# Reshaping a minibinder against a DUF4180 protein

Let's begin with the surface the binder covers. Our target, a DUF4180 domain-containing protein from Chlorobiaceae, offers a largely helical patch where leucines and aromatic rings lie among polar and charged side chains. A 92-residue minibinder lays its first two helices across it.

Target sequence: MGIQYTLKIDGDILFVTASGSDESPSDVEEYTSALLKICLENGVRRALCDETAVTTSLNTLDTYEIGMFLSKTIPTWLKIAIVFDPDTSFDLRFFESLVVNRGQQIKIFADTGSAMTWLLD

Starting binder: SKPLTEDSFVIITPLFRYAVEVIRGDPNVDKSLAEELARVVAEMAIGKIDADEAEKKLSRIVEKFSRESKNPETVKAMGKAKEKILEAFRNN

In silico complex, binder last:
Amino acid sequence: MGIQYTLKIDGDILFVTASGSDESPSDVEEYTSALLKICLENGVRRALCDETAVTTSLNTLDTYEIGMFLSKTIPTWLKIAIVFDPDTSFDLRFFESLVVNRGQQIKIFADTGSAMTWLLD
Amino acid sequence: SKPLTEDSFVIITPLFRYAVEVIRGDPNVDKSLAEELARVVAEMAIGKIDADEAEKKLSRIVEKFSRESKNPETVKAMGKAKEKILEAFRNN
């Protein structure tokens, strides 16, 4: 229900492959909280989240709520690269503006290669 | 147009949040108006519209709220929120 995921830890990086659907902000909030807990429990400071198989019915107001939640919840030392379908670019640009303006190391990419390059920098 | 700076976000965010809660809490107002407002704020945030476009779009939203709401105090407050959002945006 909501988002399903599989995980792999390799070195200091958590690799996430997510699927399913975002039907409300709480689906994303639960997923994010679960990933944060795993990072903390395993001492992992970087995550690559492949969300290309996640479908979304979230609107712009939902995107705002999610951005505010992440900015309050994700510690600034945790570096997160998210790979997502570029066809939703308007809400993704808005999301990035919300988190970047609050000091978060969270960034959206259209492909895994660009995401890994940024994550390893 | 220039994306919103951190200083502008700090001013606009609480005004936007207040306006959303007012729209959602008014039983006579179409809830889709909150999404319309969110879209305008998102367009401002990413630099997609300028201040004149933002004023037109925000004015339409406040006018629709004014026609639907039966609460004159929140109608007045929505107008003031719009003016403060626009002031912050023009100073962005």
């Amino acid at each position: 229900m909501g988002i399903q995921y599989t995980l792999k830890i390799d070195g200091d990086i958590l690799f996430v492959t997510a699927s399913g659907s975002d039907e409300s902000p709480s689906d994303v909030e639960e997923y994010t909280s679960a990933l944060l807990k795993i990072c903390l429990e395993n001492g992992v400071r970087r995550a690559l989240c492949d969300e290309t198989a996640v479908t979304t019915s979230l609107n712009t107001l939902d995107t705002y709520e999610i951005g505010m939640f992440l900015s309050k919840t994700i510690p600034t030392w945790l570096k997160i690269a998210i790979v997502f379908d570029p066809d939703t670019s308007f809400d993704l640009r808005f999301f990035e503006s919300l988190v970047v303006n609050r000091g978060q190391q969270i960034k959206i990419f259209a492909d895994t290669g660009s995401a890994m390059t940024w994550l390893l920098d | 147009s220039k994306p919103l700076t951190e200083d502008s976000f700090v001013i606009i965010t609480p005004l936007f949040r207040y306006a959303v809660e007012v729209i959602r809490g008014d039983p006579n107002v179409d809830k889709s108006l909150a999404e319309e407002l969110a879209r305008v704020v998102a367009e401002m945030a990413i630099g997609k519209i300028d201040a004149d476009e933002a004023e037109k779009k925000l004015s339409r939203i406040v006018e629709k709220f004014s026609r639907e709401s039966k609460n004159p105090e929140t109608v007045k407050a929505m107008g003031k929120a719009k003016e403060k959002i626009l002031e912050a945006f023009r100073n962005n």

Every structure and outcome here is computed, and none is measured.

At the start, binder helix 1 runs past target Leu61, Tyr64 and Leu98, while helix 2 covers target Thr60, Phe90 and Phe94. Every swap is in the binder, and we compare each variant with the parent sequence, meaning the best design so far.

## p.Phe16His/p.Glu35Val

This pair is predicted to be severely damaging. In the parent sequence, Phe16 on helix 1 rests against target Tyr64. Glu35 on helix 2 hydrogen-bonds to target Asn59 and Thr60, and to the backbone of target Thr60 and Leu61. Histidine is more polar than phenylalanine, and valine's side chain cannot hydrogen-bond. No reliable binding arrangement emerges, and either swap could be responsible.

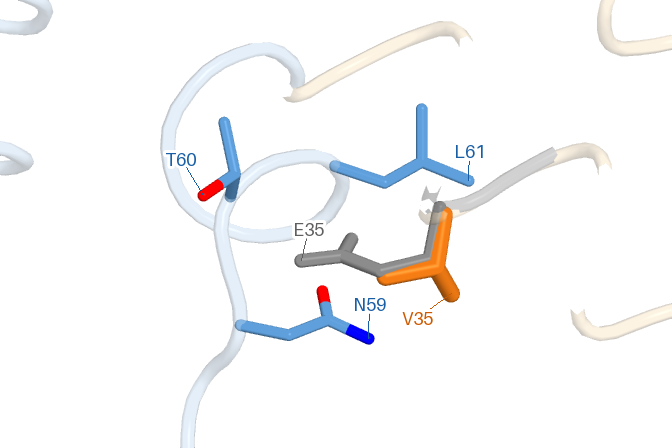
The p.Glu35Val swap is laid onto the parent pose near target Asn59, Thr60 and Leu61, with the old side chain gray, the new one orange and target residues blue. Dashes in these pictures mark polar contacts in a single prediction; the text goes by what most predictions agree on, which may be fewer bonds.

## p.Arg24Thr

Predicted affinity is lower with threonine here. Arg24 reaches from helix 1 to lie against target Leu61 and form a salt bridge with target Glu65. Short, neutral threonine does neither. Binder Arg39 gains a salt bridge with target Asp91, but apparently that does not cover the loss.

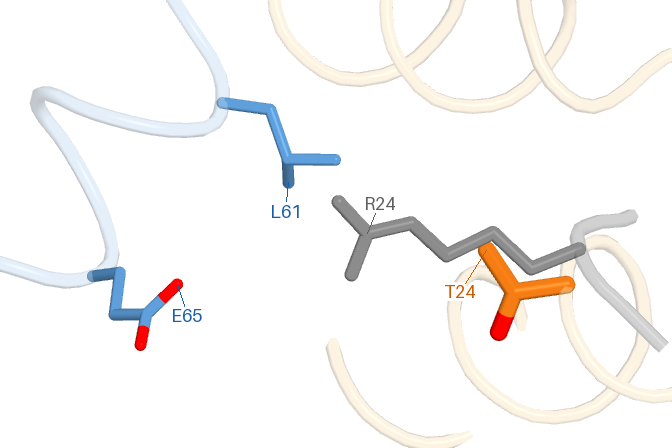
The p.Arg24Thr swap appears with target Leu61 and Glu65.

## p.Phe9Thr/p.Glu35Tyr

This variant underperforms badly in silico and cannot be placed with confidence. Phe9, on helix 1, normally nestles against target Ser97, Leu98 and Asn101, and threonine offers much less nonpolar surface. At position 35, a bulky ring replaces a carboxylate well suited to accepting backbone hydrogen bonds. Both changes plausibly hurt.

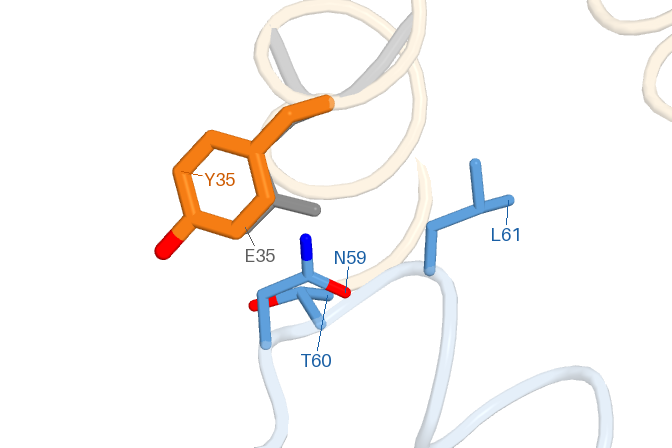
Here p.Glu35Tyr is overlaid on the parent pose beside target Asn59, Thr60 and Leu61.

## p.Arg24Trp/p.Glu35Lys

Together, these swaps leave predicted affinity far lower. Tryptophan cannot keep the salt bridge to target Glu65, and lysine puts a hydrogen-bond donor where the target backbone seems to want an acceptor. Without a trustworthy model of the complex, that remains chemical inference.

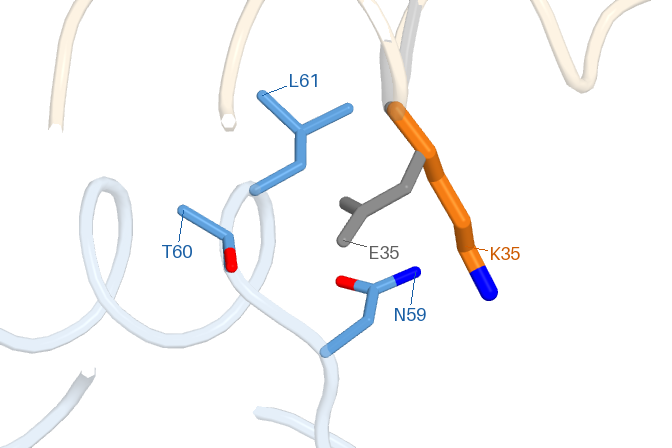
Target Asn59, Thr60 and Leu61 accompany p.Glu35Lys, superimposed on the parent pose.

## p.Phe9Arg/p.Phe16Ala/p.Val20Ala

The triple swap is predicted to be highly damaging. The original residues form a hydrophobic stripe along helix 1, meeting target Leu98, Tyr64 and Leu61 in turn. None of their replacements holds a lasting contact, and the binder adopts a different pose. The stripe as a whole probably helps seat the helix.

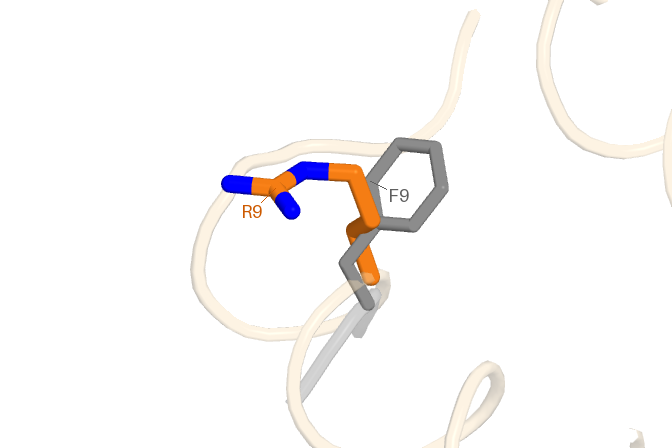
For p.Phe9Arg, the old binder is laid onto the new pose, with no target residue close enough to draw.

## p.Glu6Asp/p.Glu43Asp

With both acids shortened, the variant underperforms in silico. Position 6 on helix 1 trades its backbone hydrogen bond to target Asn101 for a salt bridge with target Arg102, while position 43 on helix 2 lets go of target Phe90. Binder Phe9 shifts from target Ser97 and Asn101 toward Arg102, and binder Arg39 leaves target Thr60 to pair with Asp91. The new salt bridges seem not to repay the lost packing.

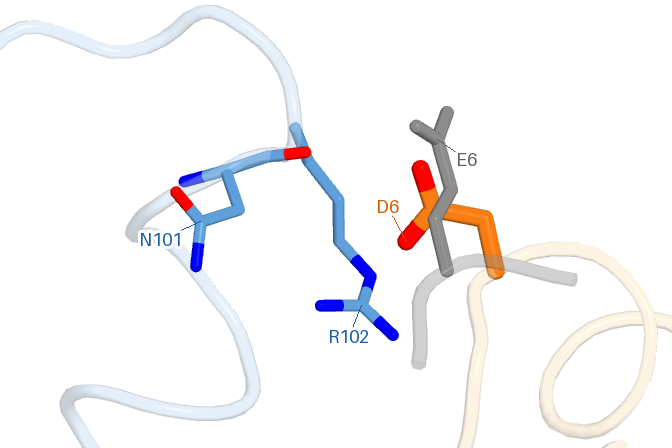
We see p.Glu6Asp next to target Asn101 and Arg102.

## p.Thr5Ser/p.Lys56Glu

This combination is predicted to be damaging. Binder position 5, in a loop, only grazes target Asn101 before and after, and position 56 on helix 3 has no lasting contact with the target either way. The contacts do not explain this result.

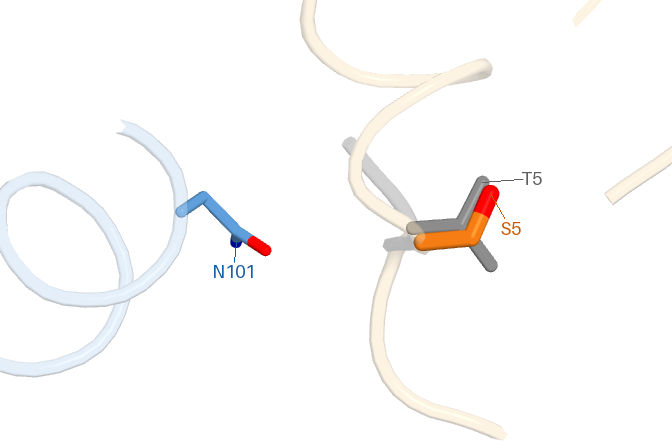
The p.Thr5Ser swap is drawn with target Asn101.

## p.Arg17Gln

Glutamine here is predicted to be advantageous. Arg17, on helix 1, merely brushes target Tyr64, whereas Gln17 hydrogen-bonds to it. The shorter, neutral amide can donate or accept a hydrogen bond, and may sit more comfortably beside the tyrosine. We carry this swap into the parent sequence.

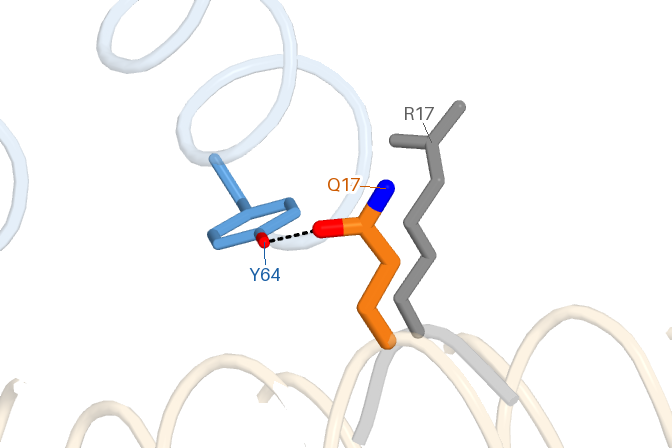
Target Tyr64 is shown alongside p.Arg17Gln.

## p.Ile46Phe

Predicted affinity is much lower after this swap. Ile46, on helix 2, fits against target Phe90, Arg93 and Phe94, and with phenylalanine no dependable pose is found. Both residues are hydrophobic, so shape is the likelier problem: the larger, rigid ring may not fit among its present neighbours.

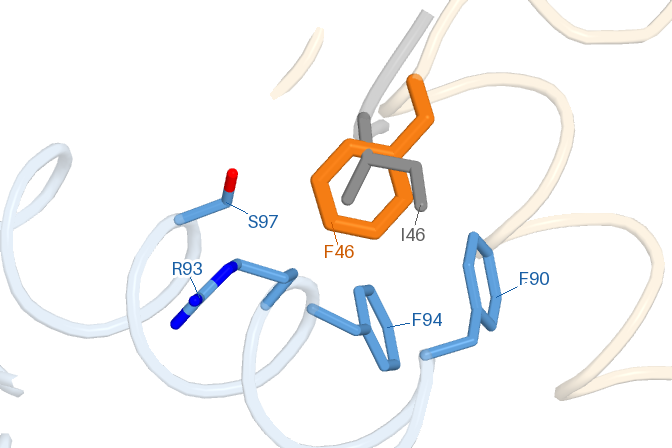
Here p.Ile46Phe appears among target Phe90, Arg93, Phe94 and Ser97.

## p.Glu6Ser/p.Phe9His/p.Ala38Tyr

In silico, this trio underperforms by a wide margin, leaving the binder's placement uncertain. Ala38 on helix 2 sits against target Thr60 and Leu61, where tyrosine may be too large. His9 makes the contact with target Leu98 more polar, while Ser6 could in principle retain the backbone bond to target Asn101. We cannot separate their effects.

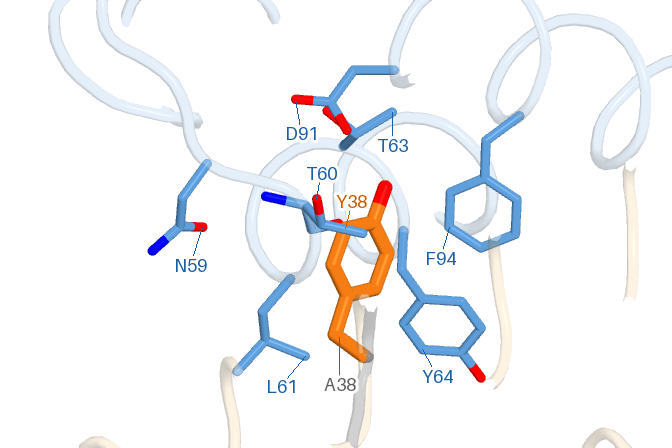
The p.Ala38Tyr swap is placed on the parent pose among target residues including Thr60, Leu61 and Tyr64.

## p.Ala42Gln

This single swap is predicted to be strongly damaging. Ala42 tucks its methyl group from helix 2 against target Phe90 and Phe94. Glutamine is longer and polar, and the variant yields no convincing complex. In this parent sequence, the amide may lack room to reach a hydrogen-bonding partner.

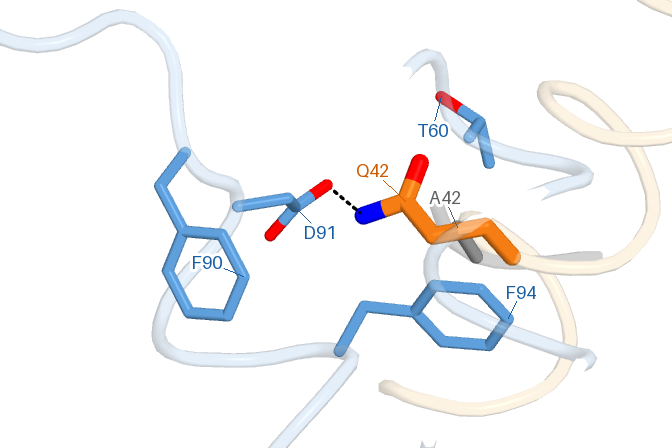
Target Thr60, Phe90, Asp91 and Phe94 are drawn around p.Ala42Gln.

## p.Pro14Asp/p.Phe16Leu

This variant outperforms the parent sequence in silico. Pro14 has no stable target contact, but Asp14 forms a salt bridge with target Arg102, and removing proline may also regularize helix 1. Leu16 stays against target Tyr64, though it gives up the contact that Phe16 makes with target Leu61 in this parent.

The effects spread along the helix. Binder Phe9 reaches target Phe94, and binder Val10 meets target Arg102 through packing and a backbone hydrogen bond. Meanwhile, binder Glu6 loses its bond to target Asn101, and target Tyr64 loses packing from binder Thr13 and the side-chain bond from binder Gln17. Neither swap can claim sole credit, and both go forward.

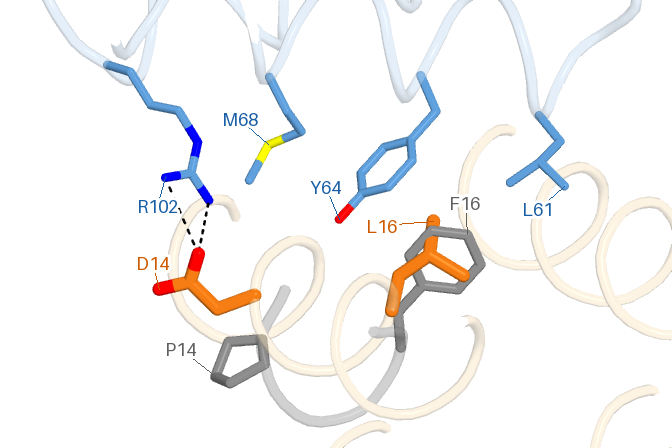
Both p.Pro14Asp and p.Phe16Leu appear with target Leu61, Tyr64, Met68 and Arg102.

## p.Arg39Leu/p.Ala45Lys

With these helix 2 swaps, predicted affinity is sharply lower. In the parent sequence, Arg39 hydrogen-bonds to target Thr60 and lies against it and target Phe90, while Ala45 touches target Phe94. Leucine cannot supply that bond, and lysine brings bulk and charge to a small nonpolar contact. Either might explain why no credible pose results.

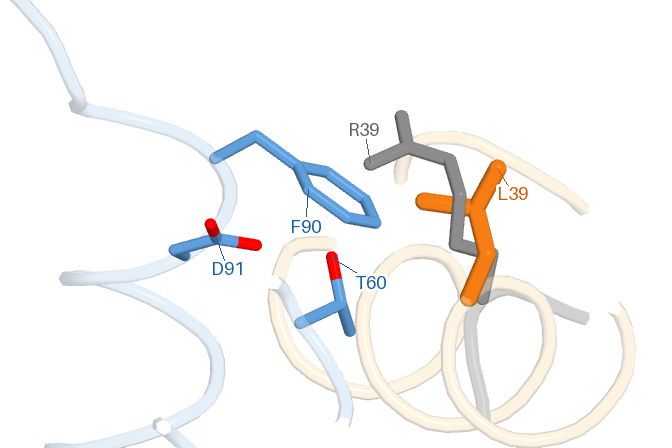
Overlaid on the parent pose, p.Arg39Leu is shown with target Thr60, Phe90 and Asp91.

## p.Thr13Ala

Alanine at this helix 1 position is predicted to be very damaging. Thr13 uses both sides of its character, touching target Leu98 and hydrogen-bonding to target Arg102. Alanine keeps only the backbone bond to target Tyr64. Binder Val10 also loses its hold on target Arg102, and binder Gln17 its backbone bond to target Tyr64, suggesting that threonine helps organize the neighbourhood.

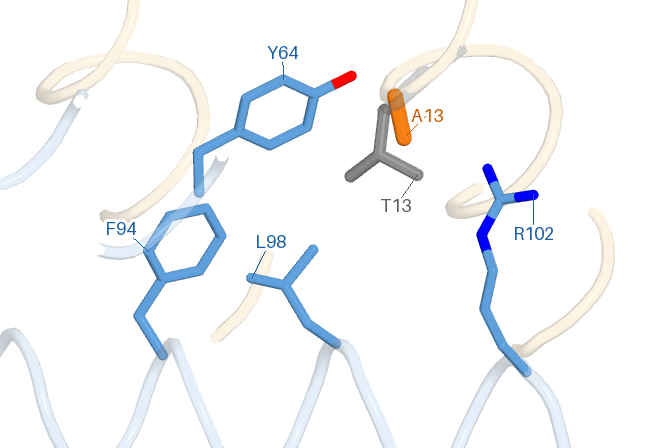
We see p.Thr13Ala with target Tyr64, Phe94, Leu98 and Arg102.

## p.Leu16Phe/p.Arg24Leu/p.Glu35Leu

This more hydrophobic variant underperforms in silico. Phe16 still meets target Tyr64, but Leu24 forfeits the salt bridge to target Glu65. Leu35 rests against target Asn59 and Thr60 without glutamate's hydrogen bonds. Binder Gln17 regains its side-chain bond to target Tyr64, while binder Phe9 and Val10 release target Phe94 and Arg102, respectively. So a pose can survive without Glu35, although the missing polar contacts probably carry a cost.

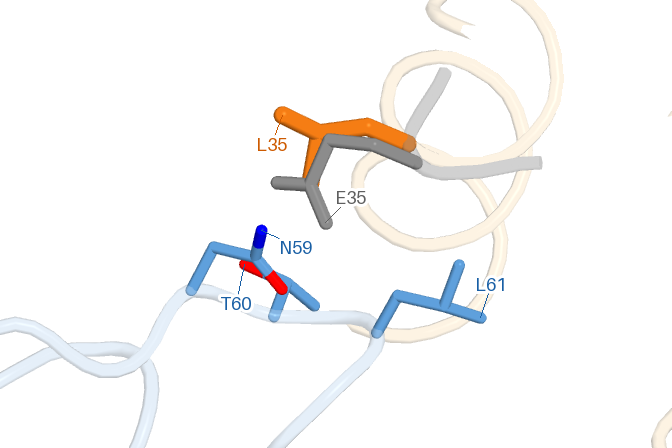
The p.Glu35Leu swap is pictured beside target Asn59, Thr60 and Leu61.

## p.Glu6Lys/p.Ala42Gln/p.Ile46Phe

This combination is predicted to be advantageous, and all three swaps are kept. Lys6 lies against target Asn101, as glutamate does. Gln42 touches target Thr60 and Phe94 and hydrogen-bonds to target Asp91, while Phe46 rests on target Arg93 and Phe94. Binder positions 42, 43 and 46 all leave target Phe90, and binder Ala45 leaves target Phe94. On helix 1, Val10, Thr13 and Gln17 gain packing against target Asn101, Tyr64 and Met68, respectively.

Remember that Gln42 and Phe46 each fare very poorly alone. Perhaps together they let helix 2 settle in a way that neither permits separately. But Lys6, Asp14 and Leu16 are also new since those variants, so we cannot isolate the cause.

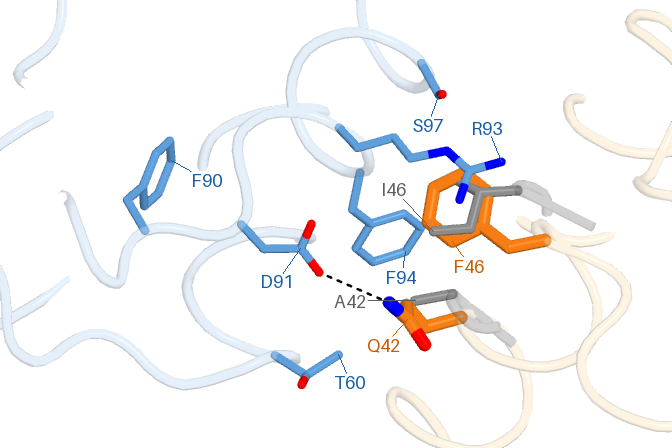
Here p.Ala42Gln and p.Ile46Phe are shown with target Thr60, Phe90, Asp91, Arg93, Phe94 and Ser97.

## The resulting design

That last variant is the best overall and far outperforms the start in silico. It carries p.Glu6Lys/p.Pro14Asp/p.Phe16Leu/p.Arg17Gln/p.Ala42Gln/p.Ile46Phe.

Final binder: SKPLTKDSFVIITDLLQYAVEVIRGDPNVDKSLAEELARVVQEMAFGKIDADEAEKKLSRIVEKFSRESKNPETVKAMGKAKEKILEAFRNN

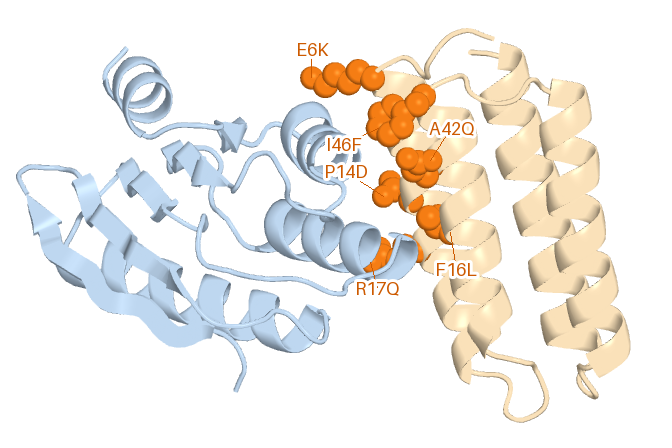
The whole final complex shows the target in pale blue and the binder in pale orange, with side chains that differ from the start as orange spheres.

So what does this target want? On binder helix 1, the predictions favor a hydrophobic stripe of Phe9, Leu16 and Val20 facing target Leu98, Tyr64 and Leu61. Single swaps give the clearest support to its polar companions: threonine at 13, glutamine at 17 and arginine at 24. An acid at 14, facing target Arg102, is favored in company with Leu16.

On helix 2, the predictions favor glutamate at 35 against the target backbone, a small residue at 38 and arginine at 39, though that evidence comes from combined swaps. Near target Phe94, positions 42 and 46 accept alanine with isoleucine or, in the final background, glutamine with phenylalanine.

The predictions argue against stripping the hydrophobic stripe, trading polar anchors for greasy side chains, and enlarging position 42 or 46 alone.